Design review of an antibody Fv against ThiS

The target was the thiamine biosynthesis protein ThiS from Flammeovirga, or possibly one domain of it: MNITVNNKSVSLPSAYSIAQLLEHMNISVARGTVAVAINDEIISKDLWEKHAITENDHVTIVAPAQGG

The starting Fv had these heavy and light chains: VH: QVQLVQSGAEMKKPGSSVKVSCKASGGFFEYYSIDWVRQAPGQGLEWMGGINPFIDFIKYAEKFQGRLTITADRATNTAYMELSSLRFEDTAIYYCARNDSNPETNIRGEYWGQGTLVTVSS VL: DIVMTQSPLSLPVTPGEPASISCRSNQSLLYLTGNQKLNWYLQRPGQSPQVLIYFATNRYPGVPDRFSGSGSGTDFTLKISRVEAEDVGVYYCMQSLEDPHTFGPGTKVDIK

Predicted starting complex, target first:
Amino acid sequence: MNITVNNKSVSLPSAYSIAQLLEHMNISVARGTVAVAINDEIISKDLWEKHAITENDHVTIVAPAQGG
Amino acid sequence: QVQLVQSGAEMKKPGSSVKVSCKASGGFFEYYSIDWVRQAPGQGLEWMGGINPFIDFIKYAEKFQGRLTITADRATNTAYMELSSLRFEDTAIYYCARNDSNPETNIRGEYWGQGTLVTVSS
Amino acid sequence: DIVMTQSPLSLPVTPGEPASISCRSNQSLLYLTGNQKLNWYLQRPGQSPQVLIYFATNRYPGVPDRFSGSGSGTDFTLKISRVEAEDVGVYYCMQSLEDPHTFGPGTKVDIK
């Protein structure tokens, strides 16, 4: 399965949920410390366990910015 | 087998900065991250932050926000940390730890560098 | 921050005897994938830490089967069925469920 994560091409060995993708990419999260969007739609954390990533999805993973 | 080699020991004065490098060799996994962990003399381990250079994702422990910068150069398989405004309590051994993702497992702290002693004194 | 505790902090052992180390967190370490985000590391004298157990129960490849991890949620245990001389060092548990990742205070295992 081929997707993009933060505009980088990523090859996954199988179908992943959002929760599995974050674990695969070594992203540890608490509620509200990371935001995930798929194809420009923000997906809330309560959906991460079951929301399937599909071929050619554009995934964006960001931490909230600290004001400077 | 992944090997992590860190830059050598540093002697620093309070208020200065230190930059530590961590060069990986032997590993070929595409998706990895690097954590930085320090250990003050006679103390336990403290996570400082980490980077996934494949997706340009960086996190810092809040206590280091503003003084810690973590970078990586994928072309040379080298990660860096820079800690500014050094204090006496920043005296510690600084470790890099590499977390390679493989198809079946994701093991945090699978590989560790040898450590870099940073001594902050007047 | 997730607070990690360990007991005992010091564990003198006789070679050939079992050892048991407790690790506790102040909140569940269960992640959305079903994995317990709890690892065990050994730091031998003068060495870097090395992973022994990941996801609470999985032995890292090459770690002797005298090491076993158990537990879930907030209570975790590392057992050494028969301590050997090379097992001397400080054992740390660590959570990676949320940032900052936090370690237990360590358990120093020594030959008495």
């Amino acid at each position: 399965m081929n997707i993009t994560v933060n505009n980088k091409s990523v090859s996954l060995p199988s179908a992943y949920s959002i929760a599995q993708l974050l674990e695969h990419m070594n992203i540890s999260v608490a509620r509200g410390t990371v935001a995930v969007a798929i194809n420009d739609e923000i997906i809330s954390k309560d959906l991460w366990e079951k929301h399937a990533i599909t071929e050619n999805d554009h995934v964006t993973i960001v931490a909230p910015a600290q004001g400077g | 087998q992944v090997q992590l080699v860190q830059s050598g020991a540093e002697m620093k004065k309070p208020g200065s900065s230190v930059k530590v490098s961590c060069k990986a060799s032997g590993g070929f996994f595409e998706y990895y991250s690097i954590d930085w962990v320090r250990q003050a003399p006679g103390q336990g381990l403290e996570w400082m932050g980490g980077i996934n250079p494949f997706i340009d994702f960086i996190k810092y422990a809040e206590k280091f926000q503003g003084r810690l910068t973590i970078t990586a150069d994928r072309a040379t398989n080298t990660a860096y940390m820079e800690l500014s405004s050094l204090r006496f309590e920043d005296t510690a051994i600084y470790y890099c730890a590499r977390n390679d993702s493989n198809p079946e497992t994701n093991i945090r702290g699978e590989y560790w560098g040898q450590g870099t002693l940073v001594t902050v004194s007047s | 921050d997730i607070v990690m505790t360990q007991s005992p902090l010091s564990l003198p052992v006789t070679p050939g005897e079992p050892a048991s180390i407790s690790c506790r967190s102040n909140q569940s370490l269960l992640y959305l994938t079903g994995n317990q985000k709890l690892n065990w590391y050994l730091q031998r004298p003068g060495q870097s830490p090395q992973v022994l157990i990941y996801f609470a129960t999985n032995r890292y490849p090459g770690v002797p089967d005298r090491f076993s991890g158990s537990g879930s949620g907030t209570d975790f245990t590392l057992k050494i069925s028969r301590v050997e001389a090379e097992d001397v060092g400080v054992y740390y548990c660590m959570q990676s469920l949320e940032d900052p990742h936090t370690f237990g205070p360590g358990t120093k295992v020594d030959i008495k």

Binder residues carry the prefix H: or L: and are numbered sequentially along each chain, not by an antibody scheme; unprefixed residues are the target's. All structures and outcomes here were computed, and none was tested experimentally.

The site covered the helix from Ala19 to Met25, the following loop from Asn26 to Ala30, and the strand around Lys8 and Val10. At the start, CDR-H1 and CDR-H2 lay against the strand and the beginning of the loop, CDR-H3 reached Glu23 and Asn26, CDR-L1 surrounded Ala19 and Glu23, and CDR-L3 met Ser28 and Ala30. Each variant was compared with its parent, the best design up to that point.

H:Tyr31Phe/H:Phe54Tyr pushed predicted binding upward. In CDR-H1, H:Phe31 gave up the tyrosine's hydrogen bond to the Ser11 backbone but kept Val10 and added packing on Met25. In CDR-H2, H:Phe54 had only grazed Lys8, whereas H:Tyr54 packed on it and hydrogen-bonded to the Ser9 backbone. The pair plausibly put a nonpolar ring by hydrophobic side chains and a hydroxyl by exposed backbone, though neither edit could be credited alone. Both were carried forward.

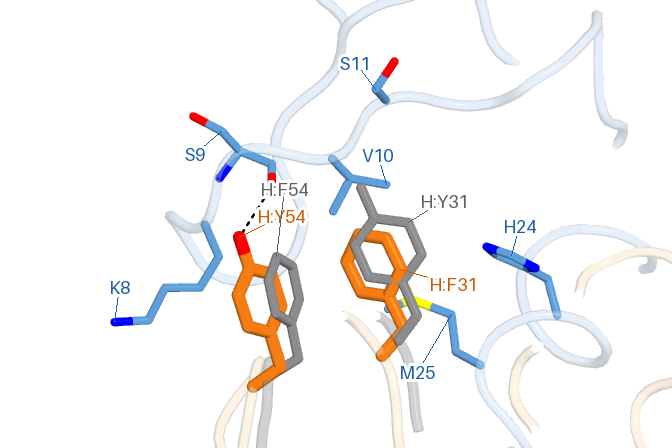
H:Tyr31Phe/H:Phe54Tyr near Lys8, Ser9, Val10 and Met25, with old side chains gray, new ones orange and target residues blue. Here and below, any dashes link polar atoms that lie close in one sampled model; some don't hold up in repeat predictions, and the text doesn't count them.

With H:Phe57Tyr/L:Leu97Lys, the binder was predicted to bind far less tightly, and no reliable pose emerged. H:Phe57 of CDR-H2 had rested on Ile27, Ile61, Val62 and Ala63, while L:Leu97 of CDR-L3 had just brushed Ser28 to Ala30. A hydroxyl on that hydrophobic patch could be costly, as could the new charge, and the two were not separated. The parent was kept.

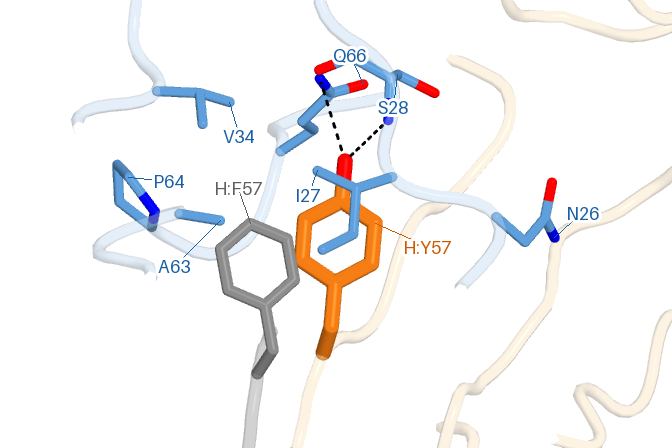
H:Phe57Tyr near Ile27, Val34 and Ala63.

The L:Asp99Tyr variant was expected to bind much less avidly than the parent and was dropped. The aspartate in CDR-L3 had hydrogen-bonded to Ser28. A large, rigid ring may fit poorly against this loop, but the variant could not be placed on the target with confidence, so that remained a guess.

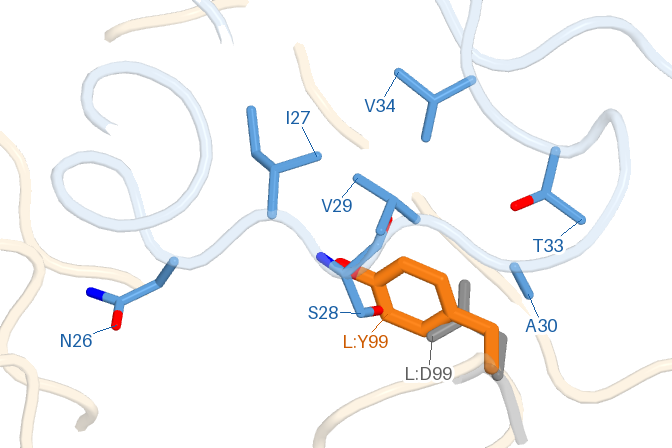
L:Asp99Tyr laid onto the parent's pose, near Ser28, Val29 and Ala30.

For L:Leu97Phe, the computed result was a loss of binding relative to the parent. Leucine had been at the fringe of Ser28, Val29 and Ala30, and phenylalanine merely skimmed the first two. The extra bulk bought no packing, although such faint contacts did little to explain the loss. Leucine stayed.

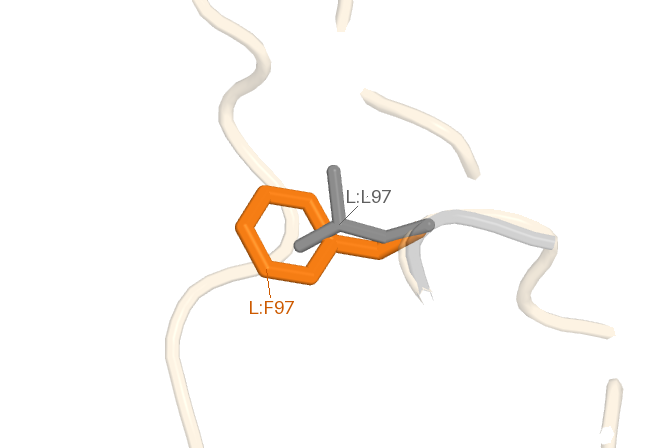
L:Leu97Phe, with no target residue close enough to be drawn.

L:Leu32Ile/L:Asn35Ser, both in CDR-L1, pushed modelled binding downward and was set aside. Leucine had packed on Ala19 and Trp48, but isoleucine, which branches closer to the backbone, kept only Ala19. The shorter serine lost the asparagine's hydrogen bond to Glu23. Either shortfall in reach could have mattered, and elsewhere L:Thr33 came off Ala19 and H:Tyr54 off Lys8.

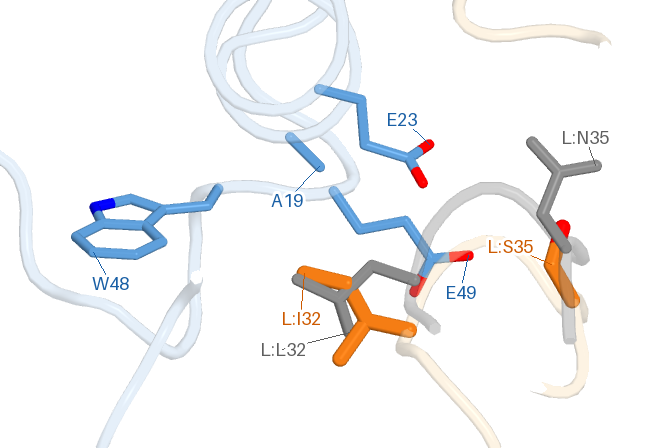
L:Leu32Ile/L:Asn35Ser near Ala19, Glu23 and Trp48.

With L:Leu97Pro/L:Asp99Ser, the binder appeared far weaker in the prediction, which settled on no trustworthy pose. Proline may have distorted CDR-L3 where leucine had lightly met the target loop, and serine may not have reproduced the aspartate's bond to Ser28. Their shares were unknown, and neither was kept.

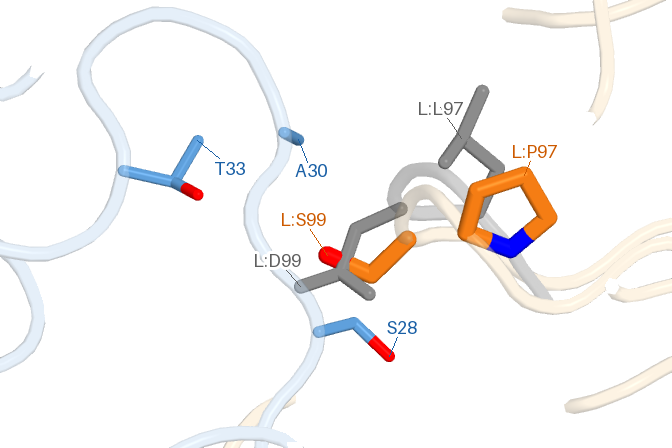
L:Leu97Pro/L:Asp99Ser near Ser28, Ala30 and Thr33.

The H:Tyr32Val variant was predicted to bind more avidly and became the parent. Neither residue at this CDR-H1 position made steady contact with the target. Its neighbor H:Phe31, however, gained packing on Leu12, while H:Asn52 lost its hydrogen bond to the Met25 backbone. The effect was presumably indirect, with the smaller side chain letting H:Phe31 settle further onto the hydrophobic surface.

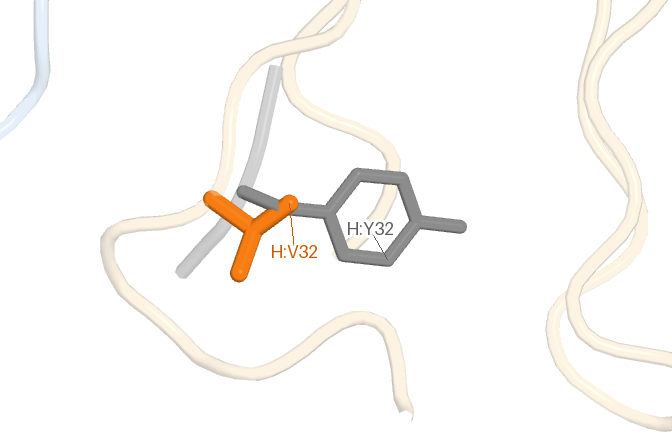
H:Tyr32Val, with no target residue close enough to be drawn.

For H:Ser33Pro/L:Leu32Phe, the predicted result was a large loss of binding, with no dependable pose. H:Ser33 in CDR-H1 had hydrogen-bonded to Asn26, which a proline side chain cannot do, and proline also constrains the backbone. L:Leu32 had lain against Ala19 and Trp48, where a ring would need more room. This variant could not apportion the loss, and the parent stood.

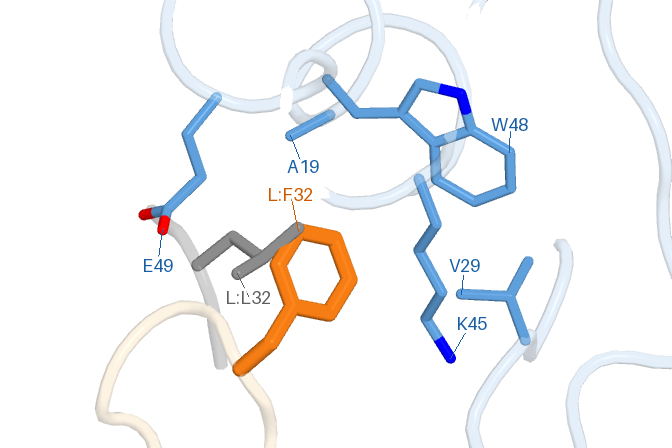
L:Leu32Phe near Ala19, Trp48 and Glu49.

L:Tyr31His/L:Asp99Pro pushed predicted binding sharply downward and was discarded. L:Tyr31 of CDR-L1 had packed on Ala19 and Glu23 and hydrogen-bonded to the Ala19 backbone; the shorter histidine hardly reached either. L:Pro99 packed on Ser28 but lost the hydrogen bond to it, along with a backbone-to-backbone bond to Val29. Both light-chain loops thus lost polar anchors, and either could have driven the decline.

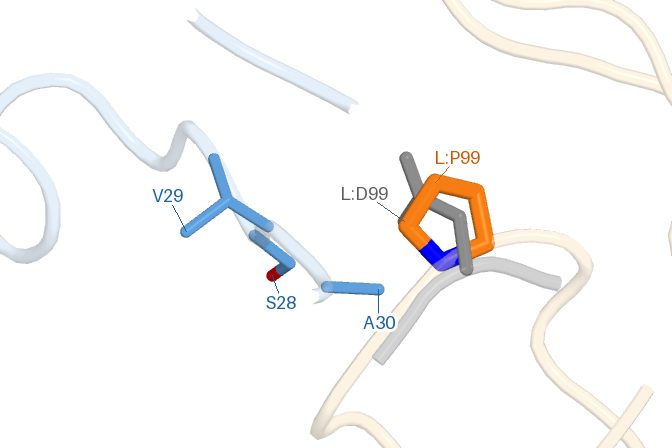
L:Asp99Pro near Ser28, Val29 and Ala30.

With H:Phe29Tyr, the binder was predicted to bind more tightly, and the edit was carried forward. This CDR-H1 position had no lasting target contact before or after. Yet the H:Phe31 backbone gained a hydrogen bond to Asn26, H:Ser101 gained one to His24, and H:Asn52 recovered its bond to the Met25 backbone. The added hydroxyl may have adjusted how the heavy-chain loops sat against the end of the helix.

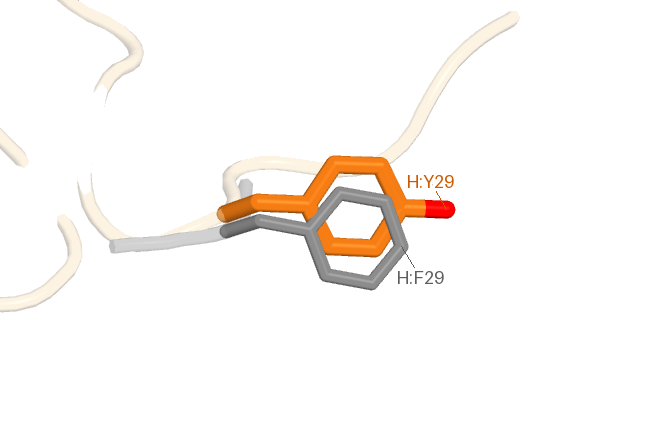
H:Phe29Tyr, with no target residue close enough to be drawn.

The L:Glu98Thr variant was expected to bind far less avidly than the parent. Both side chains packed on Ala30, so the contacts did not explain the drop. Loss of the negative charge or a β-branched residue reshaping CDR-L3 were possibilities only. Glutamate was retained.

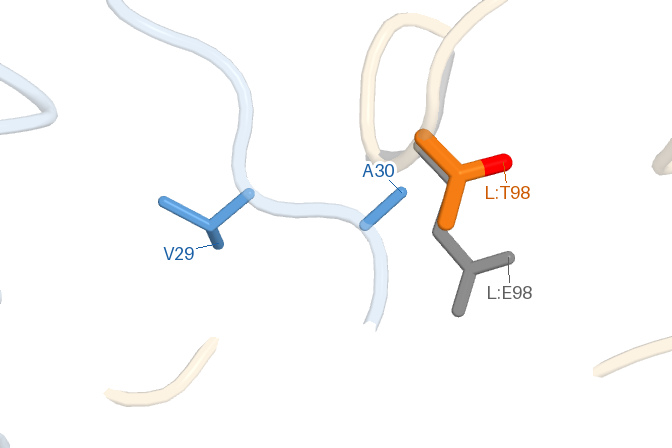
L:Glu98Thr near Val29 and Ala30.

For L:Thr33Arg, the modelled result was a loss of binding, and the parent was kept. Threonine in CDR-L1 had fitted against Ala19, Gln20 and Glu23 and hydrogen-bonded to Glu23, whereas arginine only brushed Gln20. H:Pro103 gained packing on His24, but H:Phe31 left Val10, Leu12 and Met25. This suggested that a long side chain against the helix shifted the whole Fv.

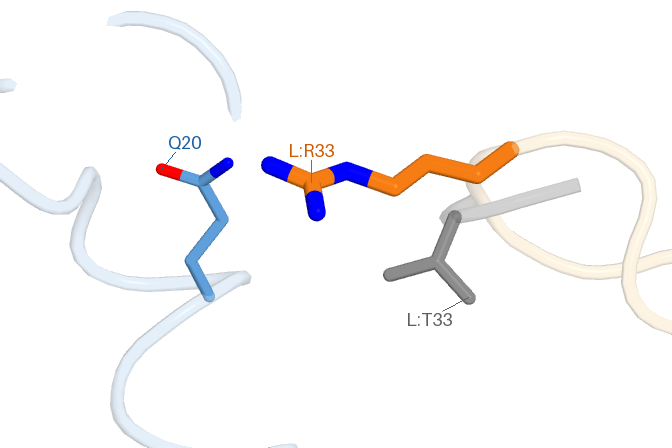
L:Thr33Arg near Gln20, with the parent laid onto the new pose.

H:Phe31Tyr/L:Leu32Phe pushed computed binding downward and was not adopted. The restored H:Tyr31 kept His24 and the backbone bond to Asn26, but lost the phenylalanine's packing on Val10, Leu12 and Met25. L:Phe32 kept Ala19 and added Glu49. New hydrogen bonds formed to Glu23 and His24 while others, including that of H:Ser33 to Asn26, disappeared. A hydroxyl ill suited to the hydrophobic patch was a reasonable reading, but it was not isolated.

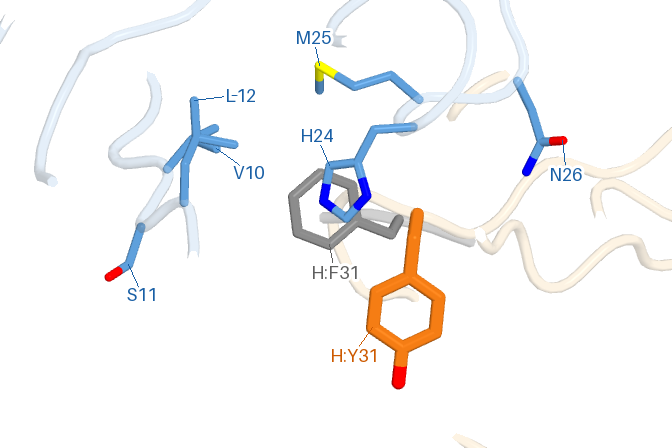
H:Phe31Tyr near Val10, Leu12, His24 and Met25.

With L:Asn35Gly, the binder was predicted to bind much less tightly, so asparagine stayed. Glycine, like serine earlier, lost the hydrogen bond to Glu23. L:Tyr31 also lost its packing on Ala19, H:Phe31 left Leu12, and H:Ser101 lost a bond to His24. The asparagine probably both held Glu23 and steadied CDR-L1, which a flexible glycine would do poorly.

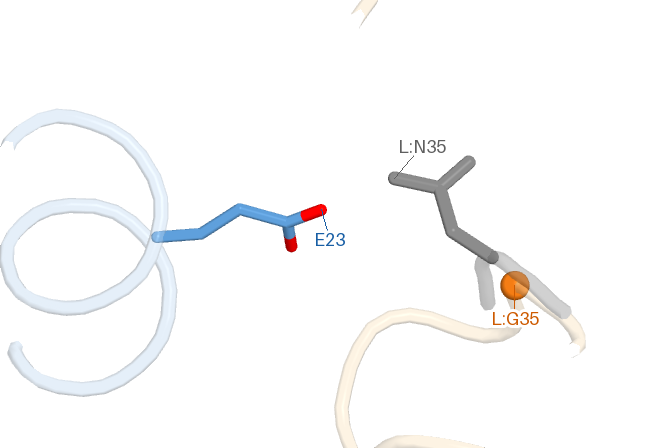
L:Asn35Gly near Glu23.

The L:Leu32Lys/L:Thr33Arg variant was expected to bind far less avidly than the parent and was rejected. Lysine packed on Glu49 instead of Ala19. Arginine this time packed on Gln20 and formed salt bridges with Glu23 and Glu49, and L:Glu98 gained one with Arg31. However, H:Glu30 lost Val10, and H:Phe31 lost Val10 and Leu12. The charge pairs apparently did not repay the lost packing, and since arginine alone had cost less, lysine seemed to deepen the loss.

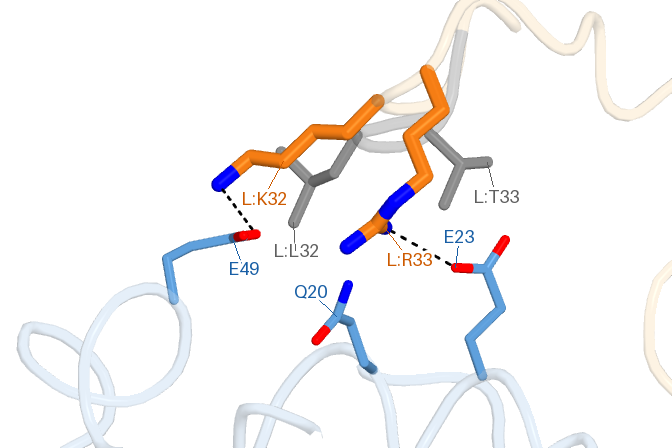
L:Leu32Lys/L:Thr33Arg near Gln20, Glu23 and Glu49, with the parent laid onto the new pose.

For L:Asn35Gly/L:Asp99Met, the predicted result was a loss of binding, and the parent remained. Glycine again left Glu23, and methionine packed on Ser28 without the aspartate's hydrogen bond. The heavy chain gained contacts with His24 but gave up packing on Val10 and Leu12. The loss was milder than with glycine alone, so a flexible methionine may have compensated in part, and the bond from L:Asp99 to Ser28 could not be called indispensable.

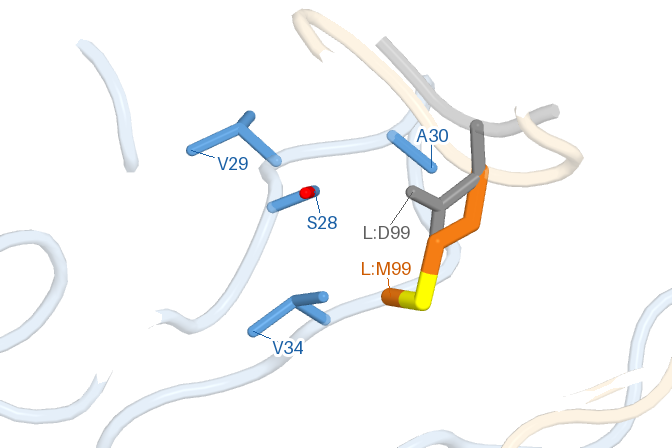
L:Asp99Met near Ser28, Val29 and Ala30.

H:Asn99His/H:Ser101Asn, both in CDR-H3, pushed predicted binding upward, and the pair was kept. Position 99 only grazed Asn26 with either residue. H:Ser101 had packed on His24 and hydrogen-bonded to its side chain and backbone; H:Asn101 kept the backbone bond and reached Asn26, as suits a longer amide that can both donate and accept. H:Glu104 gained packing on Pro13 and L:Phe55 on Glu23, although some backbone hydrogen bonds to Glu23, His24 and Asn26 were lost. The benefit could not be assigned to either edit.

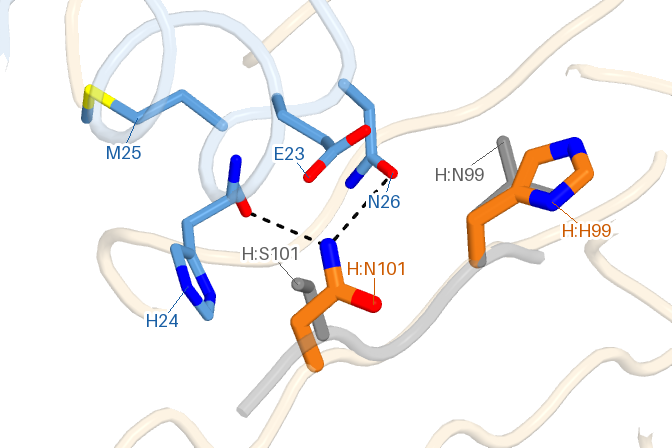
H:Asn99His/H:Ser101Asn near Glu23, His24, Met25 and Asn26.

That variant was the best overall, with a confidently modelled interface and predicted binding far better than at the start. It carried H:Phe29Tyr/H:Tyr31Phe/H:Tyr32Val/H:Phe54Tyr/H:Asn99His/H:Ser101Asn and an unchanged light chain: VH: QVQLVQSGAEMKKPGSSVKVSCKASGGFYEFVSIDWVRQAPGQGLEWMGGINPYIDFIKYAEKFQGRLTITADRATNTAYMELSSLRFEDTAIYYCARHDNNPETNIRGEYWGQGTLVTVSS VL: DIVMTQSPLSLPVTPGEPASISCRSNQSLLYLTGNQKLNWYLQRPGQSPQVLIYFATNRYPGVPDRFSGSGSGTDFTLKISRVEAEDVGVYYCMQSLEDPHTFGPGTKVDIK

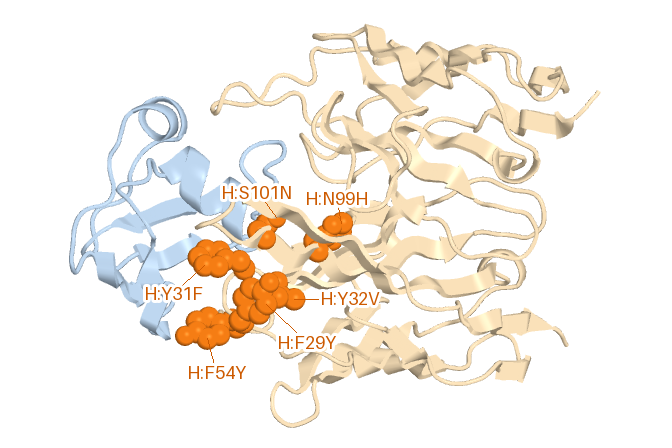
The final complex, with the target pale blue, the binder pale orange and side chains that differ from the start as orange spheres.

The predictions favored nonpolar side chains on the target's hydrophobic patches: H:Phe31 on Val10, Leu12 and Met25, H:Ile55 on Val5 and Met25, and H:Phe57 on Ile27 and Ile61 to Ala63. Polar groups suited the exposed backbone and the end of the helix, with H:Tyr54 at Ser9 and H:Ser33 and H:Asn101 at Asn26. Behind the interface, H:Tyr29 and H:Val32 helped without steady contacts of their own. H:Arg74 remained close to the like-charged Lys8, a possible liability that went untested.

On the light chain, the predictions favored the existing fit around Ala19 and Glu23: tyrosine at L:31, leucine at L:32, a compact threonine at L:33, an amide at L:35 and the salt bridge from L:Lys37. They also favored keeping L:Leu97, L:Glu98 and L:Asp99 along Ser28 to Ala30. They argued against long cationic residues at L:32 and L:33, a shortened side chain at L:35 and rings at L:97 or L:99, and every variant that introduced a proline fared badly, though always alongside another edit. Above all, they disfavored new contacts that came at the price of the packing on Val10 and Leu12.